A binder for this site had a mixed surface to deal with. Aromatic and aliphatic side chains, which favor burial, lay among charged and polar ones, which give up water readily only when offered another partner. The target was an antibiotic biosynthesis monooxygenase from Flavobacteriales, or possibly one domain of it, and the binder was a 77-residue minibinder. All structures and binding effects here were computed rather than measured, and could be mistaken.

Target sequence: MIVQTPSPPYYAVIFSSVRTEVSDDYIETDDHLMNIAKDIDGFYGMESARNELGIAVSYWRDLEAIDQWRHNADHGRAKVRAREEWYAAYKIRICKVEEDRGFVK

Starting design: DEITRVNIEPEGGRFVVLGFNKDDEIVLRVYFDDDEEDPEESLRKLIRYFKKRGKSKKAIDLLIDAFFLLFYFLLNN

Here is the predicted structure of the unmutated complex.
């Protein structure tokens, strides 16, 4: 299913990446997706797909929404930490969508 | 069914993670809350959930990509 957006203009953040071979070994814990009914202002959703190259795209109302989200991590105690071992390469592009066109069977 | 695509979408003050198979059918639907103080813990919980449901490494990688874009891409600052 394709993420729905309002009519242009809006913004897309494009993340292209190549993974390393690092295995994920996170420890299992049950839990509560408790709490924190928190909406990201101006975020419309995101899509991702991958083979050898991974491409993920998030959709946003405006640059202010992107910047506000970006700075939310700075106001929290937790620093967003690079998982340097996950990616061999990546690039992020912030793009204005001036026009879109869709089709659903 | 194997997940080939992942979306994260806002819904009712939460996020929903949607996993789709090759036929564009939803085969996984999981809600999580944004935890600004520890997004790595949220990701760990989701990865654990995917593993419990028998999801492949590819599906987990798709989740990590989406999470990295959503929570970690600020590392360029």
């Amino acid at each position: 299913m394709i993420v729905q957006t309002p009519s242009p203009p809006y913004y897309a953040v494009i993340f292209s990446s190549v993974r390393t071979e690092v295995s994920d070994d996170y420890i299992e814990t049950d839990d509560h997706l408790m709490n924190i009914a928190k909406d990201i202002d101006g975020f419309y959703g995101m899509e991702s797909a991958r083979n050898e190259l991974g491409i993920a795209v998030s959709y946003w109302r405006d640059l202010e929404a992107i910047d506000q989200w970006r700075h939310n991590a700075d106001h929290g105690r937790a620093k967003v930490r690079a998982r340097e071992e996950w990616y061999a390469a990546y690039k992020i592009r912030i793009c204005k969508v001036e026009e879109d066109r869709g089709f659903v069977k | 069914d194997e997940i080939t695509r992942v979306n994260i979408e806002p819904e009712g003050g939460r996020f929903v993670v949607l996993g789709f198979n090759k036929d564009d059918e939803i085969v996984l639907r999981v809600y999580f809350d944004d935890d600004e103080e520890d997004p790595e813990e949220s990701l760990r919980k989701l990865i654990r959930y995917f593993k419990k449901r028998g999801k492949s490494k590819k599906a987990i990688d798709l989740l990590i990509d989406a999470f990295f874009l959503l929570f970690y891409f600020l590392l360029n600052n």

The starting design, which could not be placed reliably on the target, served as the first working design.

L70->Y, in the binder's second helix, weakened predicted affinity. Tyrosine brought a larger, more rigid side chain with a polar tip, but neither version had a dependable binding mode to explain the loss. Leucine stayed.

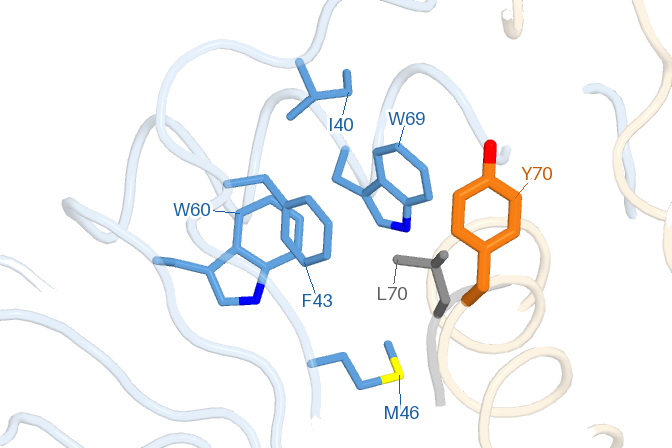
Binder L70->Y with target F43, M46, W60 and W69; in the close-ups the old side chain is gray, the new one orange and the target's residues blue. Dashes in these pictures mark polar contacts in a single prediction; the description keeps to bonds found in a majority of the models.

The modelled grip of the D34->R variant neither tightened nor loosened. Reversing the charge of this loop residue left the binder's placement uncertain, and the mutation was dropped.

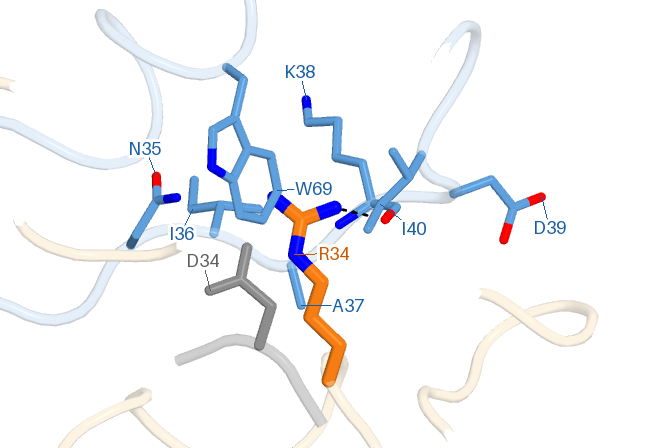
Binder D34->R with target A37, K38 and D39.

Set against the working design, the L18->I variant was predicted to bind about equally well. Isoleucine generally suits a strand, here the binder's second, but no clear interface emerged and it was not kept.

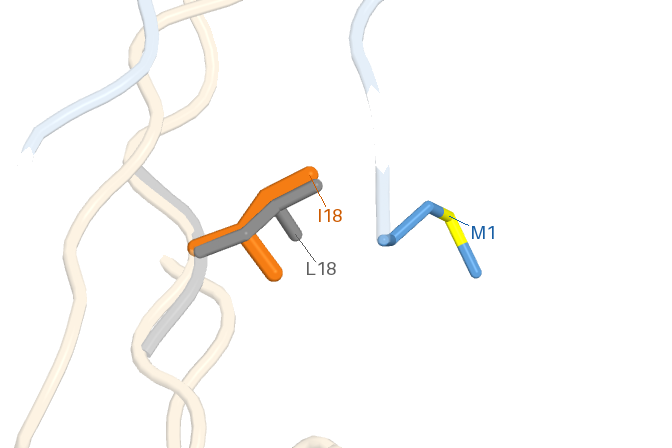
Binder L18->I with target M1.

L75->G left predicted affinity as it was. It removed a hydrophobic side chain near the end of the second helix, with the binding mode still unresolved, and was set aside.

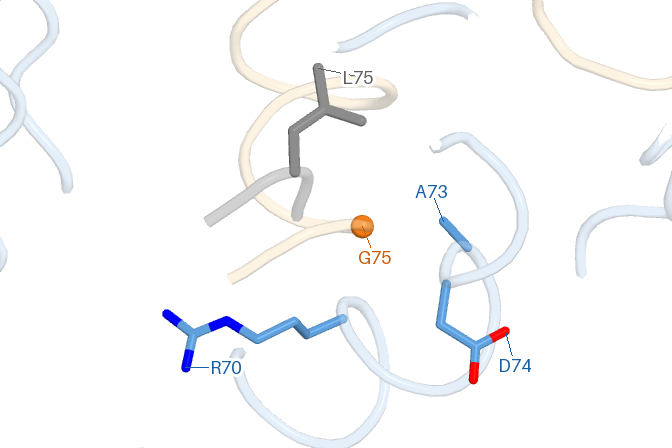
Overlay of binder L75->G with target R70, A73 and D74.

With Y72->L, the computed grip was much the same. Trading an aromatic ring for an aliphatic group on the second helix did not settle the binder onto the target, so tyrosine remained.

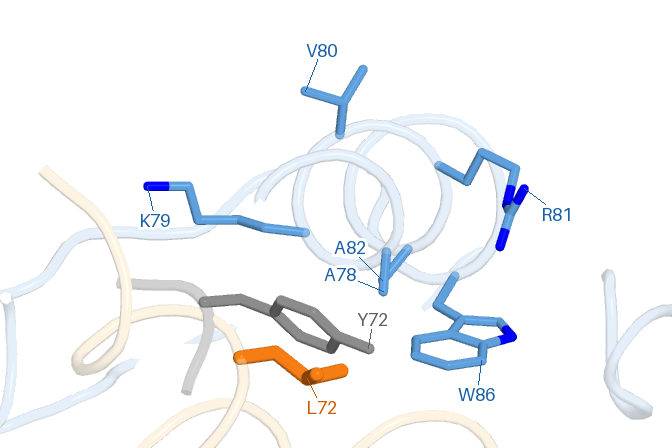
Binder Y72->L with target V80, A82 and W86.

The D61->A variant was indistinguishable from the working design in predicted binding. Alanine favors helices more than aspartate does, but this second-helix mutation yielded no trustworthy contacts and was not adopted.

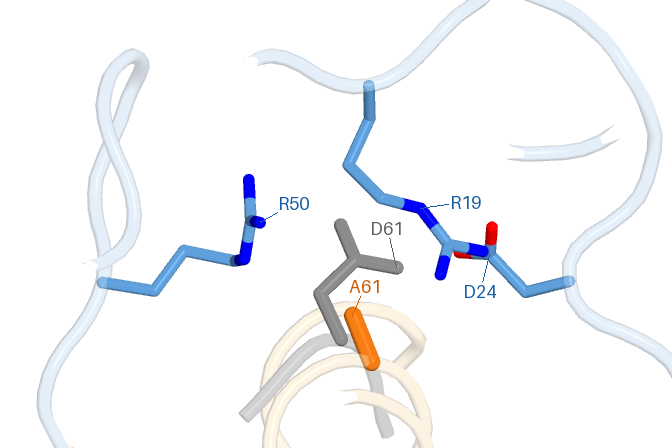
Binder D61->A with target R19, D24 and R50.

E9->L had no clear effect on predicted affinity. Replacing a charge on the first strand with a hydrophobic group left the docking ambiguous, and glutamate was retained.

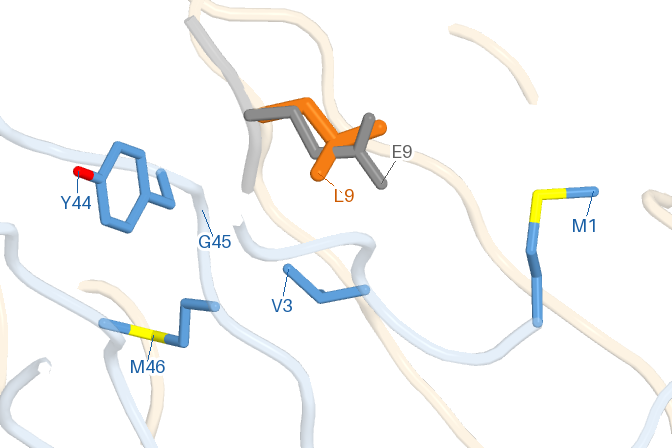
Binder E9->L with target M1, V3 and Y44.

The modelled grip of the V6->T variant loosened. Threonine has nearly the shape of valine, with a hydroxyl in place of a methyl, so added polarity on the first strand may have been the cost. There were no reliable contacts to check this against, and valine stayed.

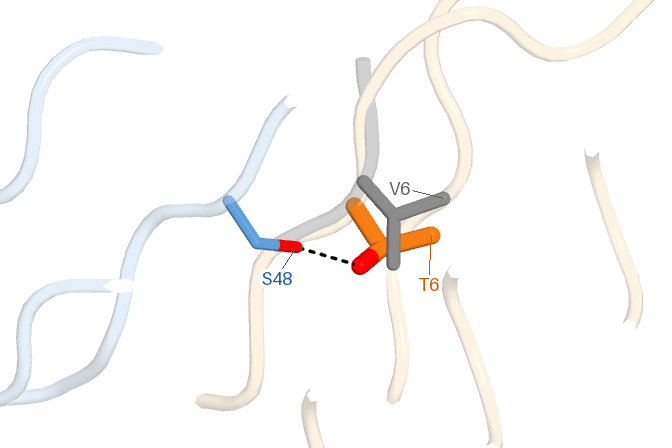
Binder V6->T with target S48.

The L62->I variant was predicted to bind better than the working design. The binder now had a well-defined position, with I62 of the second helix resting against the target's strand residues S48, A49 and R50 and making a backbone hydrogen bond to S48. Isoleucine branches closer to the backbone than leucine and perhaps fitted this strand more snugly, though there were no earlier contacts for comparison. The variant became the working design.

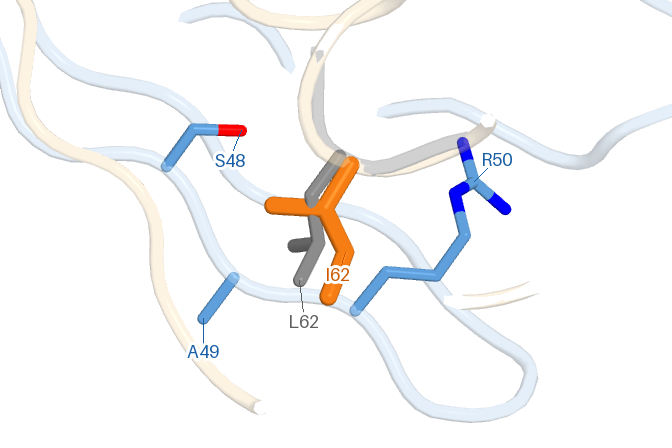
Binder L62->I with target S48, A49 and R50.

I8->F weakened predicted affinity sharply. On the binder's first strand, I8 had lain against target M46 and shared a backbone-to-backbone hydrogen bond with it, as paired strands do. With phenylalanine, the complex lost its defined arrangement. The ring was probably too bulky to let the backbones meet, and the mutation was rejected.

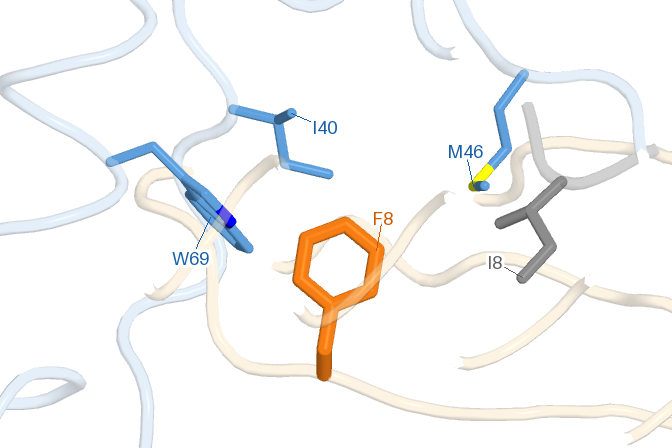
Overlay of binder I8->F with target I40, M46 and W69.

E40->F tightened the computed grip. The glutamate, on the first helix, had only grazed target K79 and V80, whereas phenylalanine settled against target T29, A78 and V80. This largely nonpolar patch plausibly suited a ring better than a carboxylate. Binder R44 also gained hydrogen bonds to target T29 and the backbone of target I27.

The gain came despite some costs. Binder L43 left target W86, binder F68 left target F15 and Y90, and binder K57 approached the like charge of target R19. The working design became L62->I + E40->F.

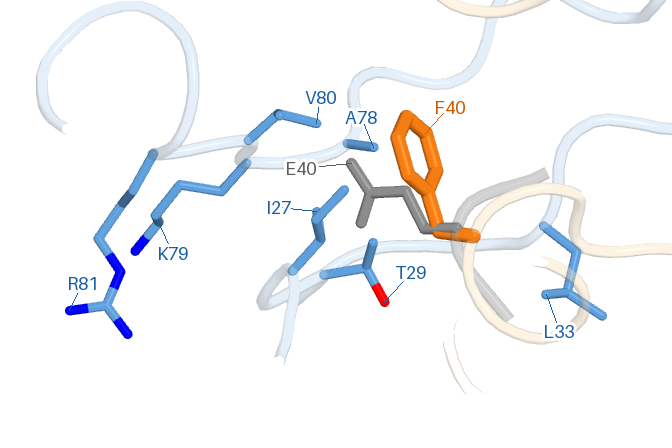
Binder E40->F with target T29, A78, K79 and V80.

In predicted binding, the V6->I variant matched the working design. Both residues made the same backbone-to-backbone hydrogen bond with target S48, suggesting that an extra carbon added little to this strand pairing. Valine was kept.

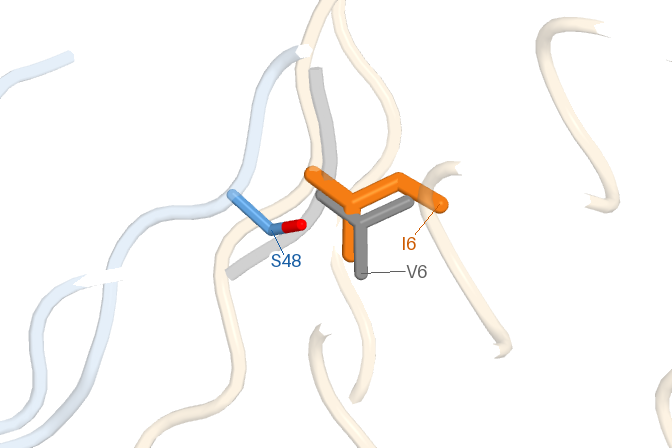
Binder V6->I with target S48.

L69->I lowered predicted affinity. On the second helix, leucine had nestled among target F15, M46, A56 and V57. Isoleucine gave up V57 and reached target V13 and I14. Binder D65, L70 and L74 lost their contacts with target F15, W69 and V13, respectively, although L74 picked up target R70 and binder D34 picked up target K38. Earlier branching seemed to disturb the seating of the helix, so leucine stayed.

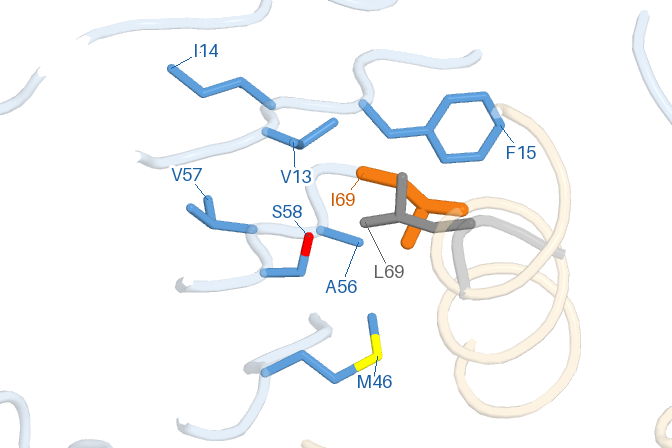
Binder L69->I with target V13, F15, M46, A56 and V57.

The modelled grip held steady with D61->K. Aspartate had formed a salt bridge with target R19. Lysine instead lay along target R19 and R50 and made a backbone hydrogen bond to R19. Binder D65 took up a salt bridge with R19 and binder K57 moved away from it, which may have offset the charge reversal. Binder P39 also gained target M34, while binder R44 lost its bond to target T29. The mutation was not carried forward.

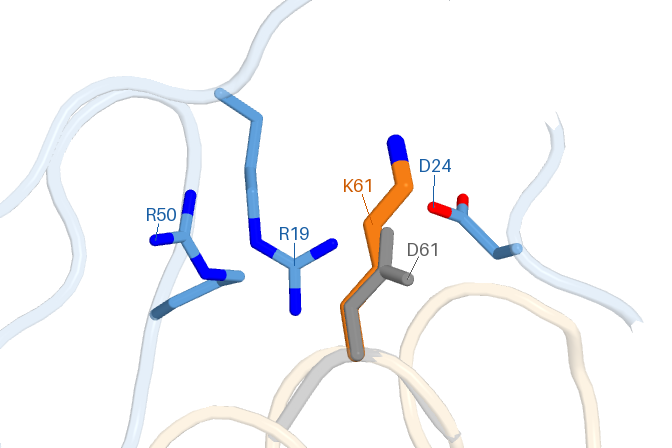
Binder D61->K with target R19, D24 and R50.

The L70->I variant was predicted to bind less well than the working design. Leucine had fitted against target F43, M46, W60 and W69. Isoleucine kept F43, M46 and a backbone hydrogen bond to W69, but no longer lay against either tryptophan. Binder L69 gained target S58, while binder R44 lost its bond to target T29 and binder D65 left target F15. Since tyrosine had also fared worse, this aromatic pocket appeared to prefer leucine's particular shape, and leucine was retained.

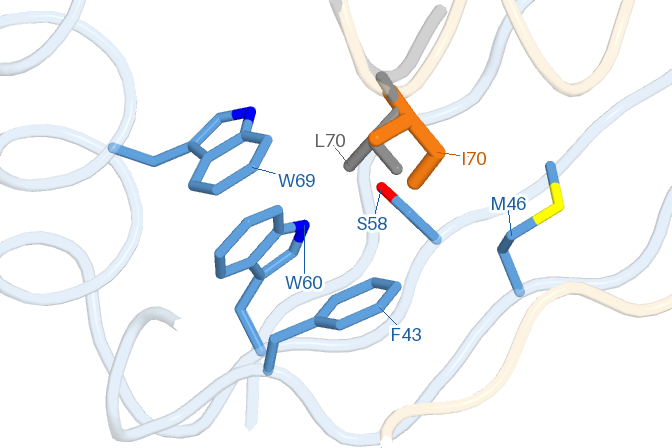
Binder L70->I with target F43, M46, W60 and W69.

D38->E caused a large drop in predicted affinity. The loop aspartate had touched target L33, and with glutamate the binder could no longer be placed with any certainty. That contact did not explain so large an effect from one methylene, though the shorter side chain may have helped shape the turn into the first helix. Aspartate stayed.

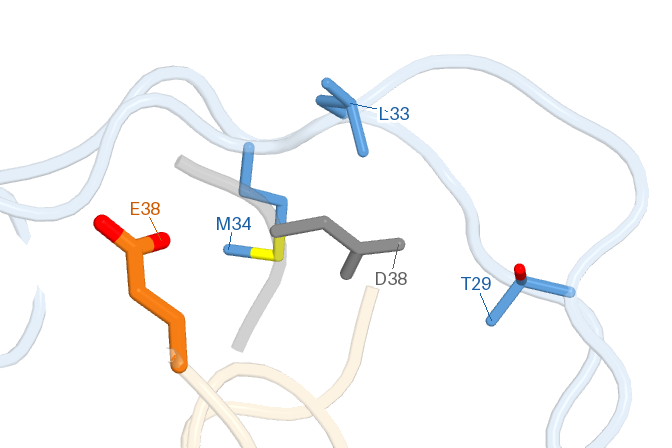
Binder D38->E with target T29, L33 and M34.

The computed grip of the D34->V variant tightened. The loop aspartate had been linked to target K38 by a backbone hydrogen bond, whereas valine made no lasting contact with the target. Binder D35 now lay against K38, binder D61 gained a backbone hydrogen bond to target R19, and binder D65 formed a salt bridge with R19, while binder F68 left target Y87. The benefit was presumably indirect, through a shift in the loop. Arginine here had been neutral, though in a binder that lacked a defined position. Valine was carried forward.

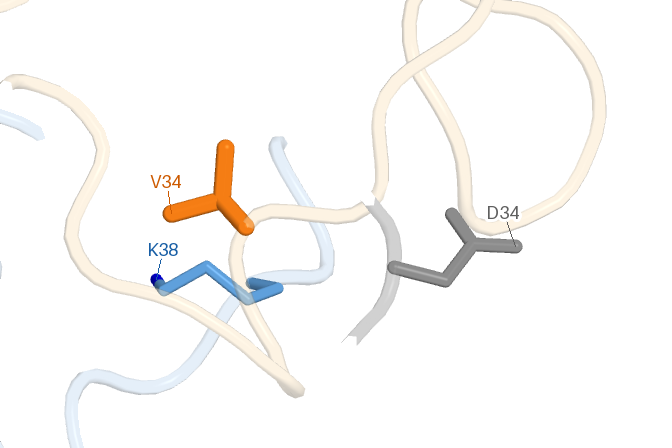
Overlay of binder D34->V with target K38.

The best design overall was L62->I + E40->F + D34->V. It had a confidently modelled interface and was predicted to bind far better than the start.

Final design: DEITRVNIEPEGGRFVVLGFNKDDEIVLRVYFDVDEEDPFESLRKLIRYFKKRGKSKKAIDILIDAFFLLFYFLLNN

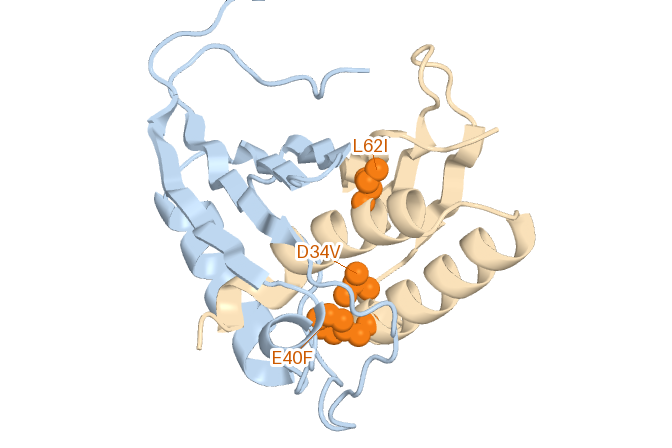
The whole final complex, with the target pale blue, the binder pale orange and the side chains that differ from the start as orange spheres.

The predictions favored a binder that paired a strand with target M46 and S48 and laid a hydrophobic helix face alongside it. The strand did best with valine or isoleucine at binder position 6 and isoleucine at 8. The helix wanted isoleucine at 62 against target S48 to R50, leucine at 69 against target F15 and A56, and leucine at 70 among target F43, W60 and W69. On the other helix, phenylalanine at 40 suited target T29, A78 and V80.

Around this core, the loop did best with valine at binder position 34 and aspartate at 38. Binder D61 and D65 met the target's R19, with D65 also reaching R50, although the charge at 61 appeared dispensable. The predictions argued against a polar group at 6, an aromatic ring at 8 or 70, and a longer acid at 38. Leucine and isoleucine were not interchangeable, since the swap that helped at 62 hurt at 69 and 70.